User: My target is a bacterial anti-sigma factor antagonist: MAAGHRRVDIEEVSDVTIAKFIDKKILDEGNIQIIGTQLFGLVDEDGRKKIVLDFSNVEYLSSAALGKLITLDKKVKKAKGKLKLCSIRPDIYEVFAITRLNQLFDIAETQEAALEGF

My starting design is a 68-residue minibinder: DNEEILQIKMEAKTPAFYRAMLRLARELRVALTKTFREEGYDVVATLDTYFEGGIYIVDLVLRLRKRQ

Predicted starting complex, target first:
Amino acid sequence: MAAGHRRVDIEEVSDVTIAKFIDKKILDEGNIQIIGTQLFGLVDEDGRKKIVLDFSNVEYLSSAALGKLITLDKKVKKAKGKLKLCSIRPDIYEVFAITRLNQLFDIAETQEAALEGF
Amino acid sequence: DNEEILQIKMEAKTPAFYRAMLRLARELRVALTKTFREEGYDVVATLDTYFEGGIYIVDLVLRLRKRQ
Repeated sequence: MAAGHRRVDIEEVSDVTIAKFIDKKILDEGNIQIIGTQLFGLVDEDGRKKIVLDFSNVEYLSSAALGKLITLDKKVKKAKGKLKLCSIRPDIYEVFAITRLNQLFDIAETQEAALEGF
Repeated sequence: DNEEILQIKMEAKTPAFYRAMLRLARELRVALTKTFREEGYDVVATLDTYFEGGIYIVDLVLRLRKRQ
């Protein structure tokens, strides 16, 4: 049974799944678990191969949330899919740059740019 | 063999930046270990720090084996 409380808005554009984070702050352990379950389910349950994560609402990203994103990327690659991140604020992007995760993830400036590279 | 490696390597030029990166690495070590174990992996996580060529290095490595 799918969780009744989604923390991401899901939109389908062709064969690409766009998951937009609803919450401005991804800090709370409980919310991070719910977000992780929903995102992992896109791959594990729904068989989605092409996923875009839209960060336009996100103003704060914890290390726990970042851990979920890294795990998701591995899961998508193992399923032979492609994961792209987009619309990350400059202050949030600095966390990716510091960790060199901006070299691990395929990050686009906008949702439109992310869709172009599939 | 069946082992996969995830490496997060960070570099810092100042002690203050180094301390911030070390704190982040420790938090990531905990979060990633927990998450991958929940996803059915055996996880061995190592965190090494050293000073080389005028730069502080924080090197977090996870060795991942999917459980049967």

How does it sit on the target?

Expert: The structures and binding outcomes here are computed predictions, not measurements. The binder lays a helix and three strands against a mostly helical surface. Binder Met10, Met21 and Leu24 cover target Ile98 and Thr99, while binder Leu28, Leu32, Thr35 and Phe36 follow the target helix from Ser63 to Lys74. Salt bridges surround this packing, including binder Glu4 to target Lys74 and binder Glu11 to target Arg100.

User: Could the mutation Leu32Lys cost the binder some of its grip?

Expert: Yes, the predicted grip loosens sharply. Binder Leu32 rests against target Gly67 and Ile70, and the mutant cannot be placed reliably. Glycine leaves a hollow that leucine can fill, whereas lysine would probably bury an unpaired charge there.

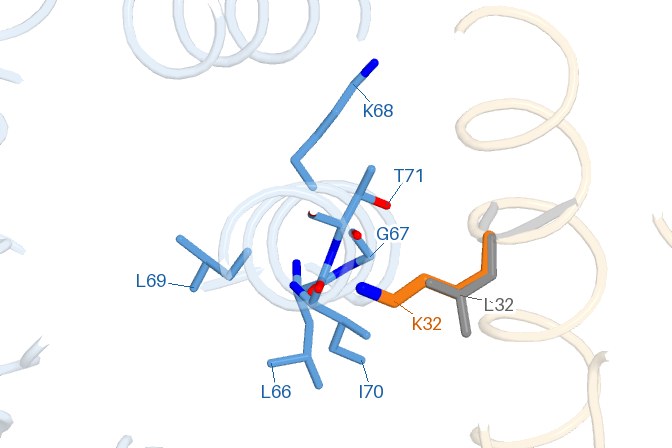
Leu32Lys is overlaid on the earlier pose near target Gly67 and Ile70, with the old side chain gray, the new one orange and target residues blue. Here and below, any dashes link polar atoms that lie close in one sampled model; the text follows the consensus of the predictions, so the two can differ.

User: Does Met10Leu bring about stronger binding?

Expert: No, predicted binding weakens. Met10, on the binder's first strand, lies against target Ile98 and Thr99. The mutant's placement is uncertain, but branched leucine may lack methionine's flexible reach.

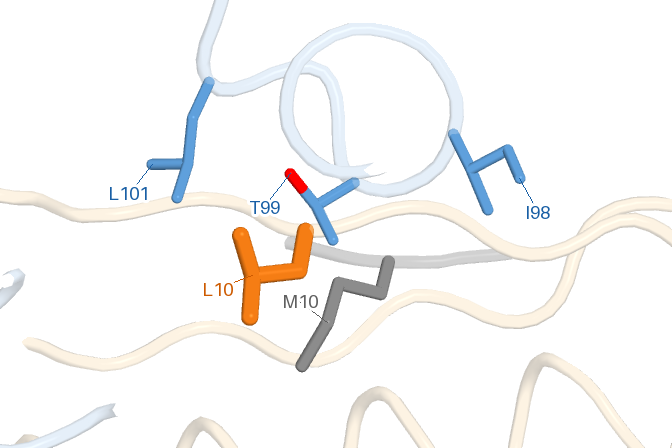
Met10Leu is shown with target Ile98, Thr99 and Leu101.

User: How does Glu27Arg affect the thermodynamic favourability of binding?

Expert: It is predicted to go down. Glu27, on the binder's helix, hydrogen-bonds to target Ser63. No dependable pose emerges with arginine, whose longer, positive side chain presumably cannot replace glutamate as an acceptor.

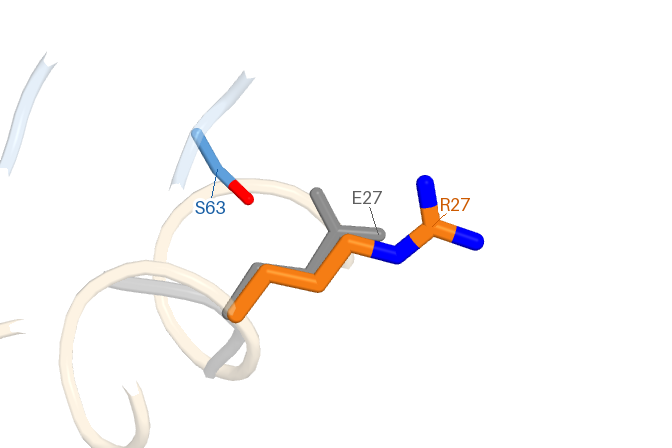
Glu27Arg is shown beside target Ser63.

User: With Phe36Ser, would the binder hold on more firmly?

Expert: No, it is expected to hold far less firmly. The ring of binder Phe36 lies against target Thr71 and Lys74. The mutant has no clear placement, and little serine probably leaves that surface uncovered.

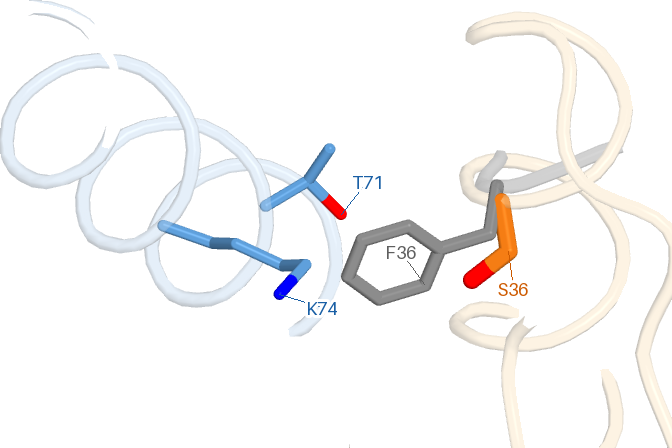
Phe36Ser is overlaid on the earlier pose beside target Thr71 and Lys74.

User: I only have budget for mutants predicted to improve binding. Does Thr35Asn qualify?

Expert: It qualifies; predicted binding goes up, and this becomes the working design. Binder Thr35 touches target Phe40, Lys68 and Thr71. Asparagine gives up Phe40 but stays against the other two, hydrogen-bonding to both and to the backbone of target Gly67. Elsewhere, binder Leu24 gains contact with target Ser63, binder Glu38 loses its salt bridge to target Lys68, and binder Glu39 leaves target Phe40. The amide's new bonds plausibly outweigh the losses.

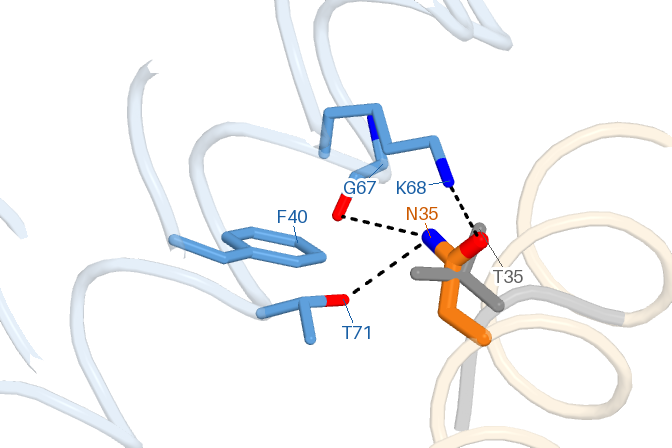
Thr35Asn is shown with target Phe40, Gly67, Lys68 and Thr71.

User: Could Phe36Tyr cost this working design some grip?

Expert: Yes, the modelled grip loosens. Tyrosine meets target Thr71 and Lys74 as phenylalanine does, and binder Tyr41 gains a hydrogen bond to target Lys78. These contacts don't explain the decline, though the added hydroxyl may be costly to bury.

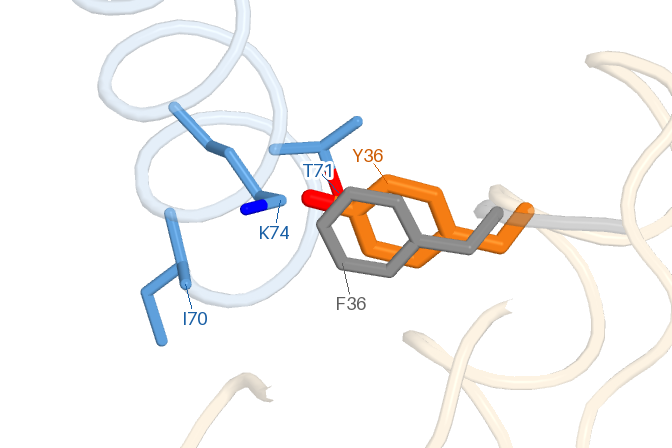
Phe36Tyr is shown with target Ile70, Thr71 and Lys74.

User: Does Asn35Ile give stronger binding than the working design?

Expert: No, computed binding weakens greatly, and the pose becomes unreliable. Isoleucine's side chain cannot make the hydrogen bonds of binder Asn35 to target Gly67, Lys68 and Thr71, which suggests this spot needs polar groups.

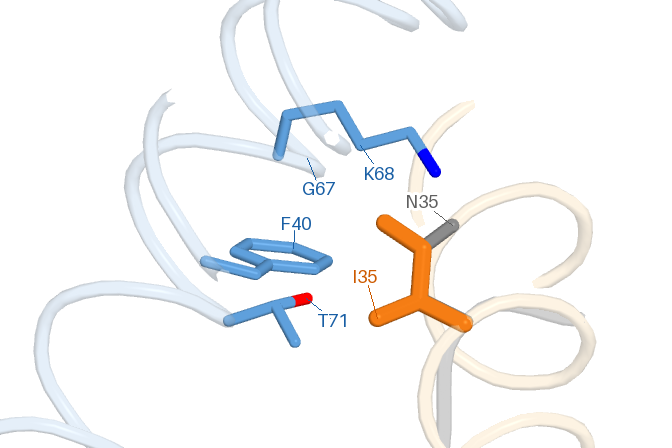
Asn35Ile is overlaid on the earlier pose near target Phe40, Gly67, Lys68 and Thr71.

User: What does Phe36Ile do to the favourability of binding?

Expert: It falls steeply in the prediction, leaving no trustworthy pose. Isoleucine is hydrophobic too, but its branched shape probably cannot replace a flat ring against target Thr71 and Lys74.

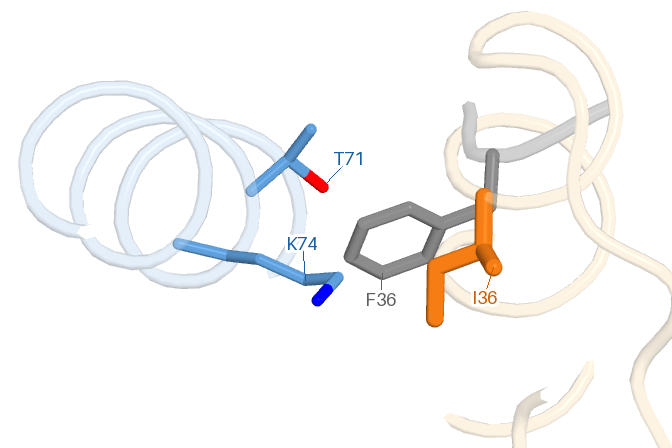
Phe36Ile is shown beside target Thr71 and Lys74.

User: Would Met21Tyr make the binder hold on more firmly?

Expert: Yes, it is predicted to hold far more firmly, and Tyr21 joins Asn35 in the working design. From the binder's helix, both methionine and tyrosine touch target Ile98, while binder Phe17 loses its contact with that residue. A broad ring may cover the isoleucine better, although the contacts alone don't account for so large a gain.

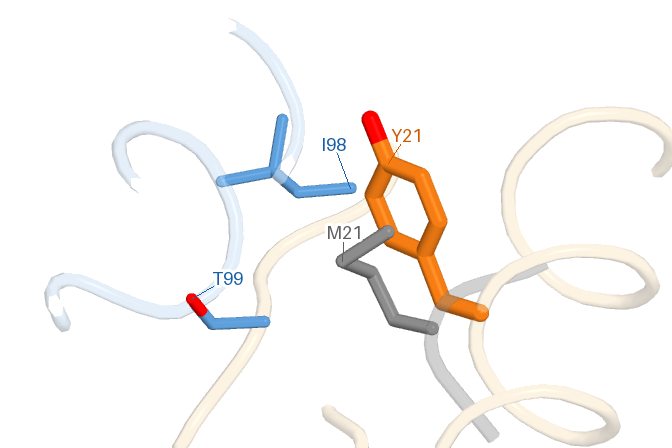
Met21Tyr is shown with target Ile98 and Thr99.

User: Does Met10Tyr earn a place in my budget?

Expert: It doesn't; predicted binding drops a long way. In the working design, binder Met10 rests on target Thr99. The mutant cannot be positioned with confidence, and its rigid ring may be too bulky here.

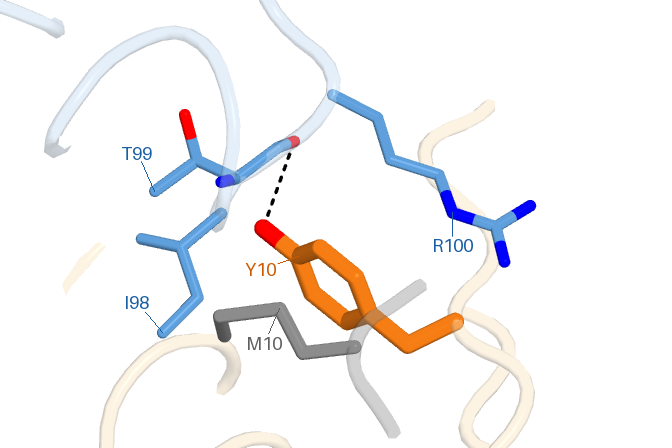
Met10Tyr is shown with target Ile98, Thr99 and Arg100.

User: Could Glu4His cost the binder some grip?

Expert: Yes, the predicted grip loosens. Glu4, on the binder's first strand, forms salt bridges with target Lys74 and Lys78 in the working design. Histidine only grazes Lys74, so the lost charge pairing is the likely cause.

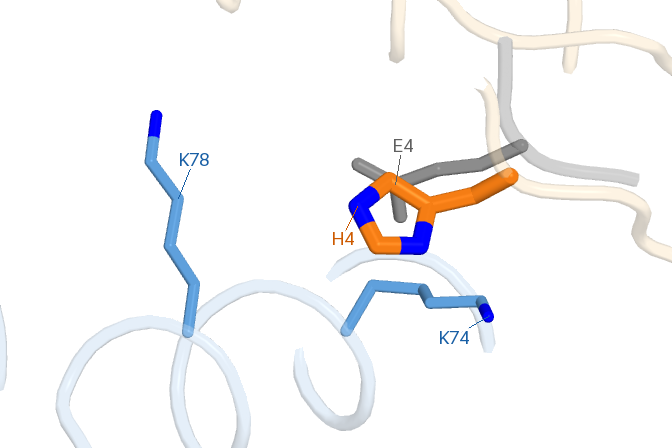
Glu4His is shown with target Lys74 and Lys78.

User: Does Met10Gln bring about stronger binding?

Expert: No, modelled binding is much weaker. Glutamine touches target Thr99 just as methionine does, so the contacts offer no explanation. Its length is similar, but a polar amide may suit this largely nonpolar patch poorly.

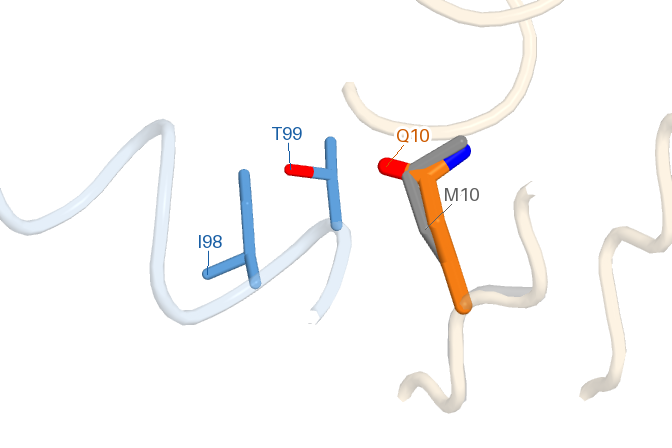
Met10Gln is shown beside target Ile98 and Thr99.

User: How is the favourability of binding affected by Tyr41Phe?

Expert: It is computed to go down. Either ring, on the binder's second strand, lies against target Lys74, but the mutant loses the salt bridge from binder Glu4 to target Lys78. The hydroxyl may help organise this charged edge.

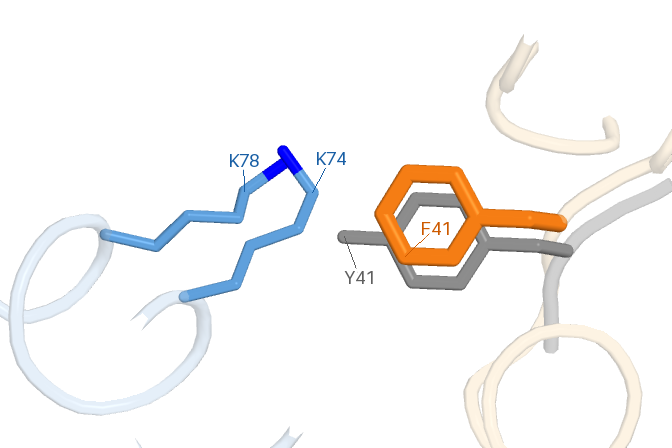
Tyr41Phe is shown with target Lys74 and Lys78.

User: Would the hold be firmer with Phe36Gln?

Expert: No, the predicted hold is far less firm. Glutamine trades the ring's packing against target Thr71 and Lys74 for a hydrogen bond to Thr71. Binder Asn35 loses its own bond to that threonine, and binder Leu64 leaves target Lys74. A new contact from binder Glu39 to target Thr71 and a hydrogen bond from binder Tyr41 to target Lys74 apparently cannot compensate.

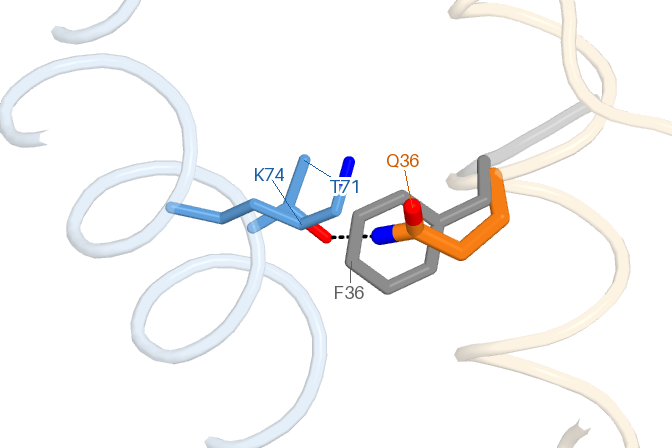
Phe36Gln is shown beside target Thr71 and Lys74.

User: Does Leu28Tyr qualify for my budget?

Expert: It doesn't; expected binding falls sharply. Binder Leu28 sits against target Ser63 and Leu66, and tyrosine also reaches target Thr99. Binder Ala31, Asn35 and Phe36 gain contacts too, but binder Glu27 loses its hydrogen bond and packing with target Ser63, and binder Glu4 its bridge to target Lys78. The larger ring probably shifts the helix out of its best fit.

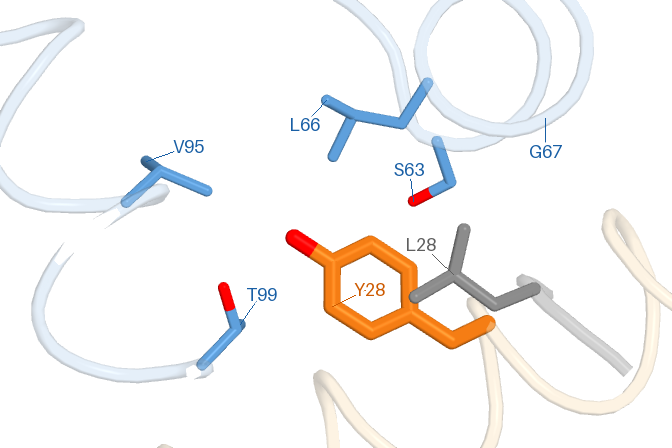
Leu28Tyr is shown with target Ser63, Leu66, Gly67, Val95 and Thr99.

User: Could Lys66Pro cost the binder some of its grip?

Expert: No, the predicted grip tightens, and the working design takes on Pro66. Neither residue, on the binder's third strand, keeps a lasting contact with the target. Salt bridges from binder Glu4 to target Lys78 and binder Lys34 to target Glu29 disappear, so the contacts don't explain the gain. Proline may restrain the backbone, or it may help to remove a positive charge that sits near target Lys78 in the starting design.

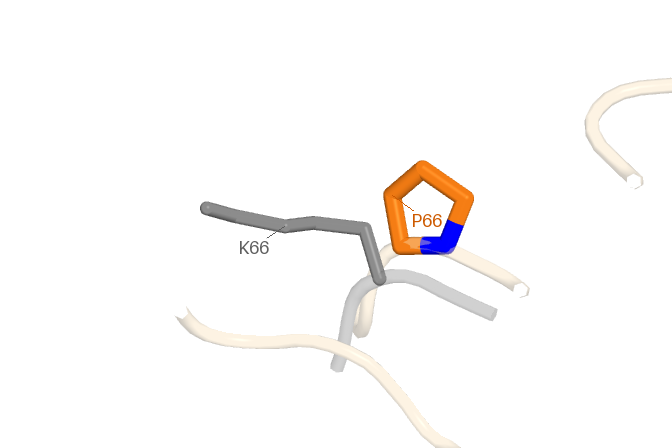
Lys66Pro is shown with no target residue close enough to draw.

User: Which design comes out best overall?

Expert: The one carrying Met21Tyr, Thr35Asn and Lys66Pro. It has a confidently modelled interface and is predicted to bind far better than the starting design.

Its sequence is: DNEEILQIKMEAKTPAFYRAYLRLARELRVALTKNFREEGYDVVATLDTYFEGGIYIVDLVLRLRPRQ

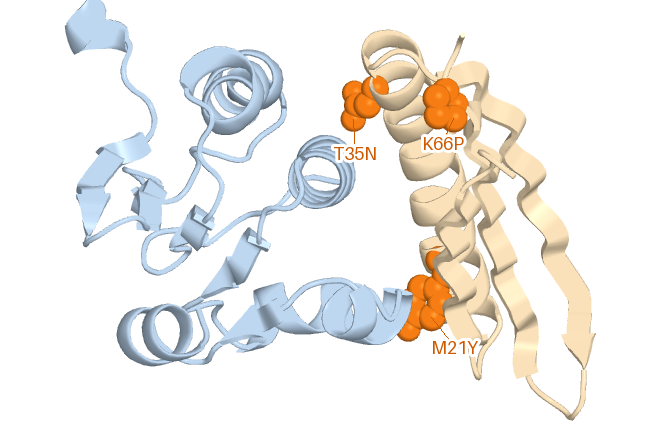
The final complex is shown with the target pale blue, the binder pale orange and the side chains changed by Met21Tyr, Thr35Asn and Lys66Pro as orange spheres.

User: So what does this target want from a binder?

Expert: The predictions favor closely fitted hydrophobic packing along the target helix: binder Leu28 on target Leu66, binder Leu32 over target Gly67 and Ile70, and binder Phe36 against target Thr71 and Lys74. At the target's Ile98 and Thr99 patch, they favor tyrosine at binder position 21 and flexible methionine at 10.

They also favor well-placed polar groups: binder Asn35 bonding to target Gly67, Lys68 and Thr71, binder Glu27 to target Ser63, and binder Glu4 and Tyr41 beside target Lys74. Proline is preferred to lysine at binder position 66, for uncertain reasons.

On the binder, they argue against tyrosine at 10 or 28, a positive charge at 27 or 32, a hydrophobic replacement at 35, and losing the acid at 4. Even conservative swaps such as Met10Leu, Phe36Tyr and Tyr41Phe weaken predicted binding, so exact shape and polarity appear to matter at these positions.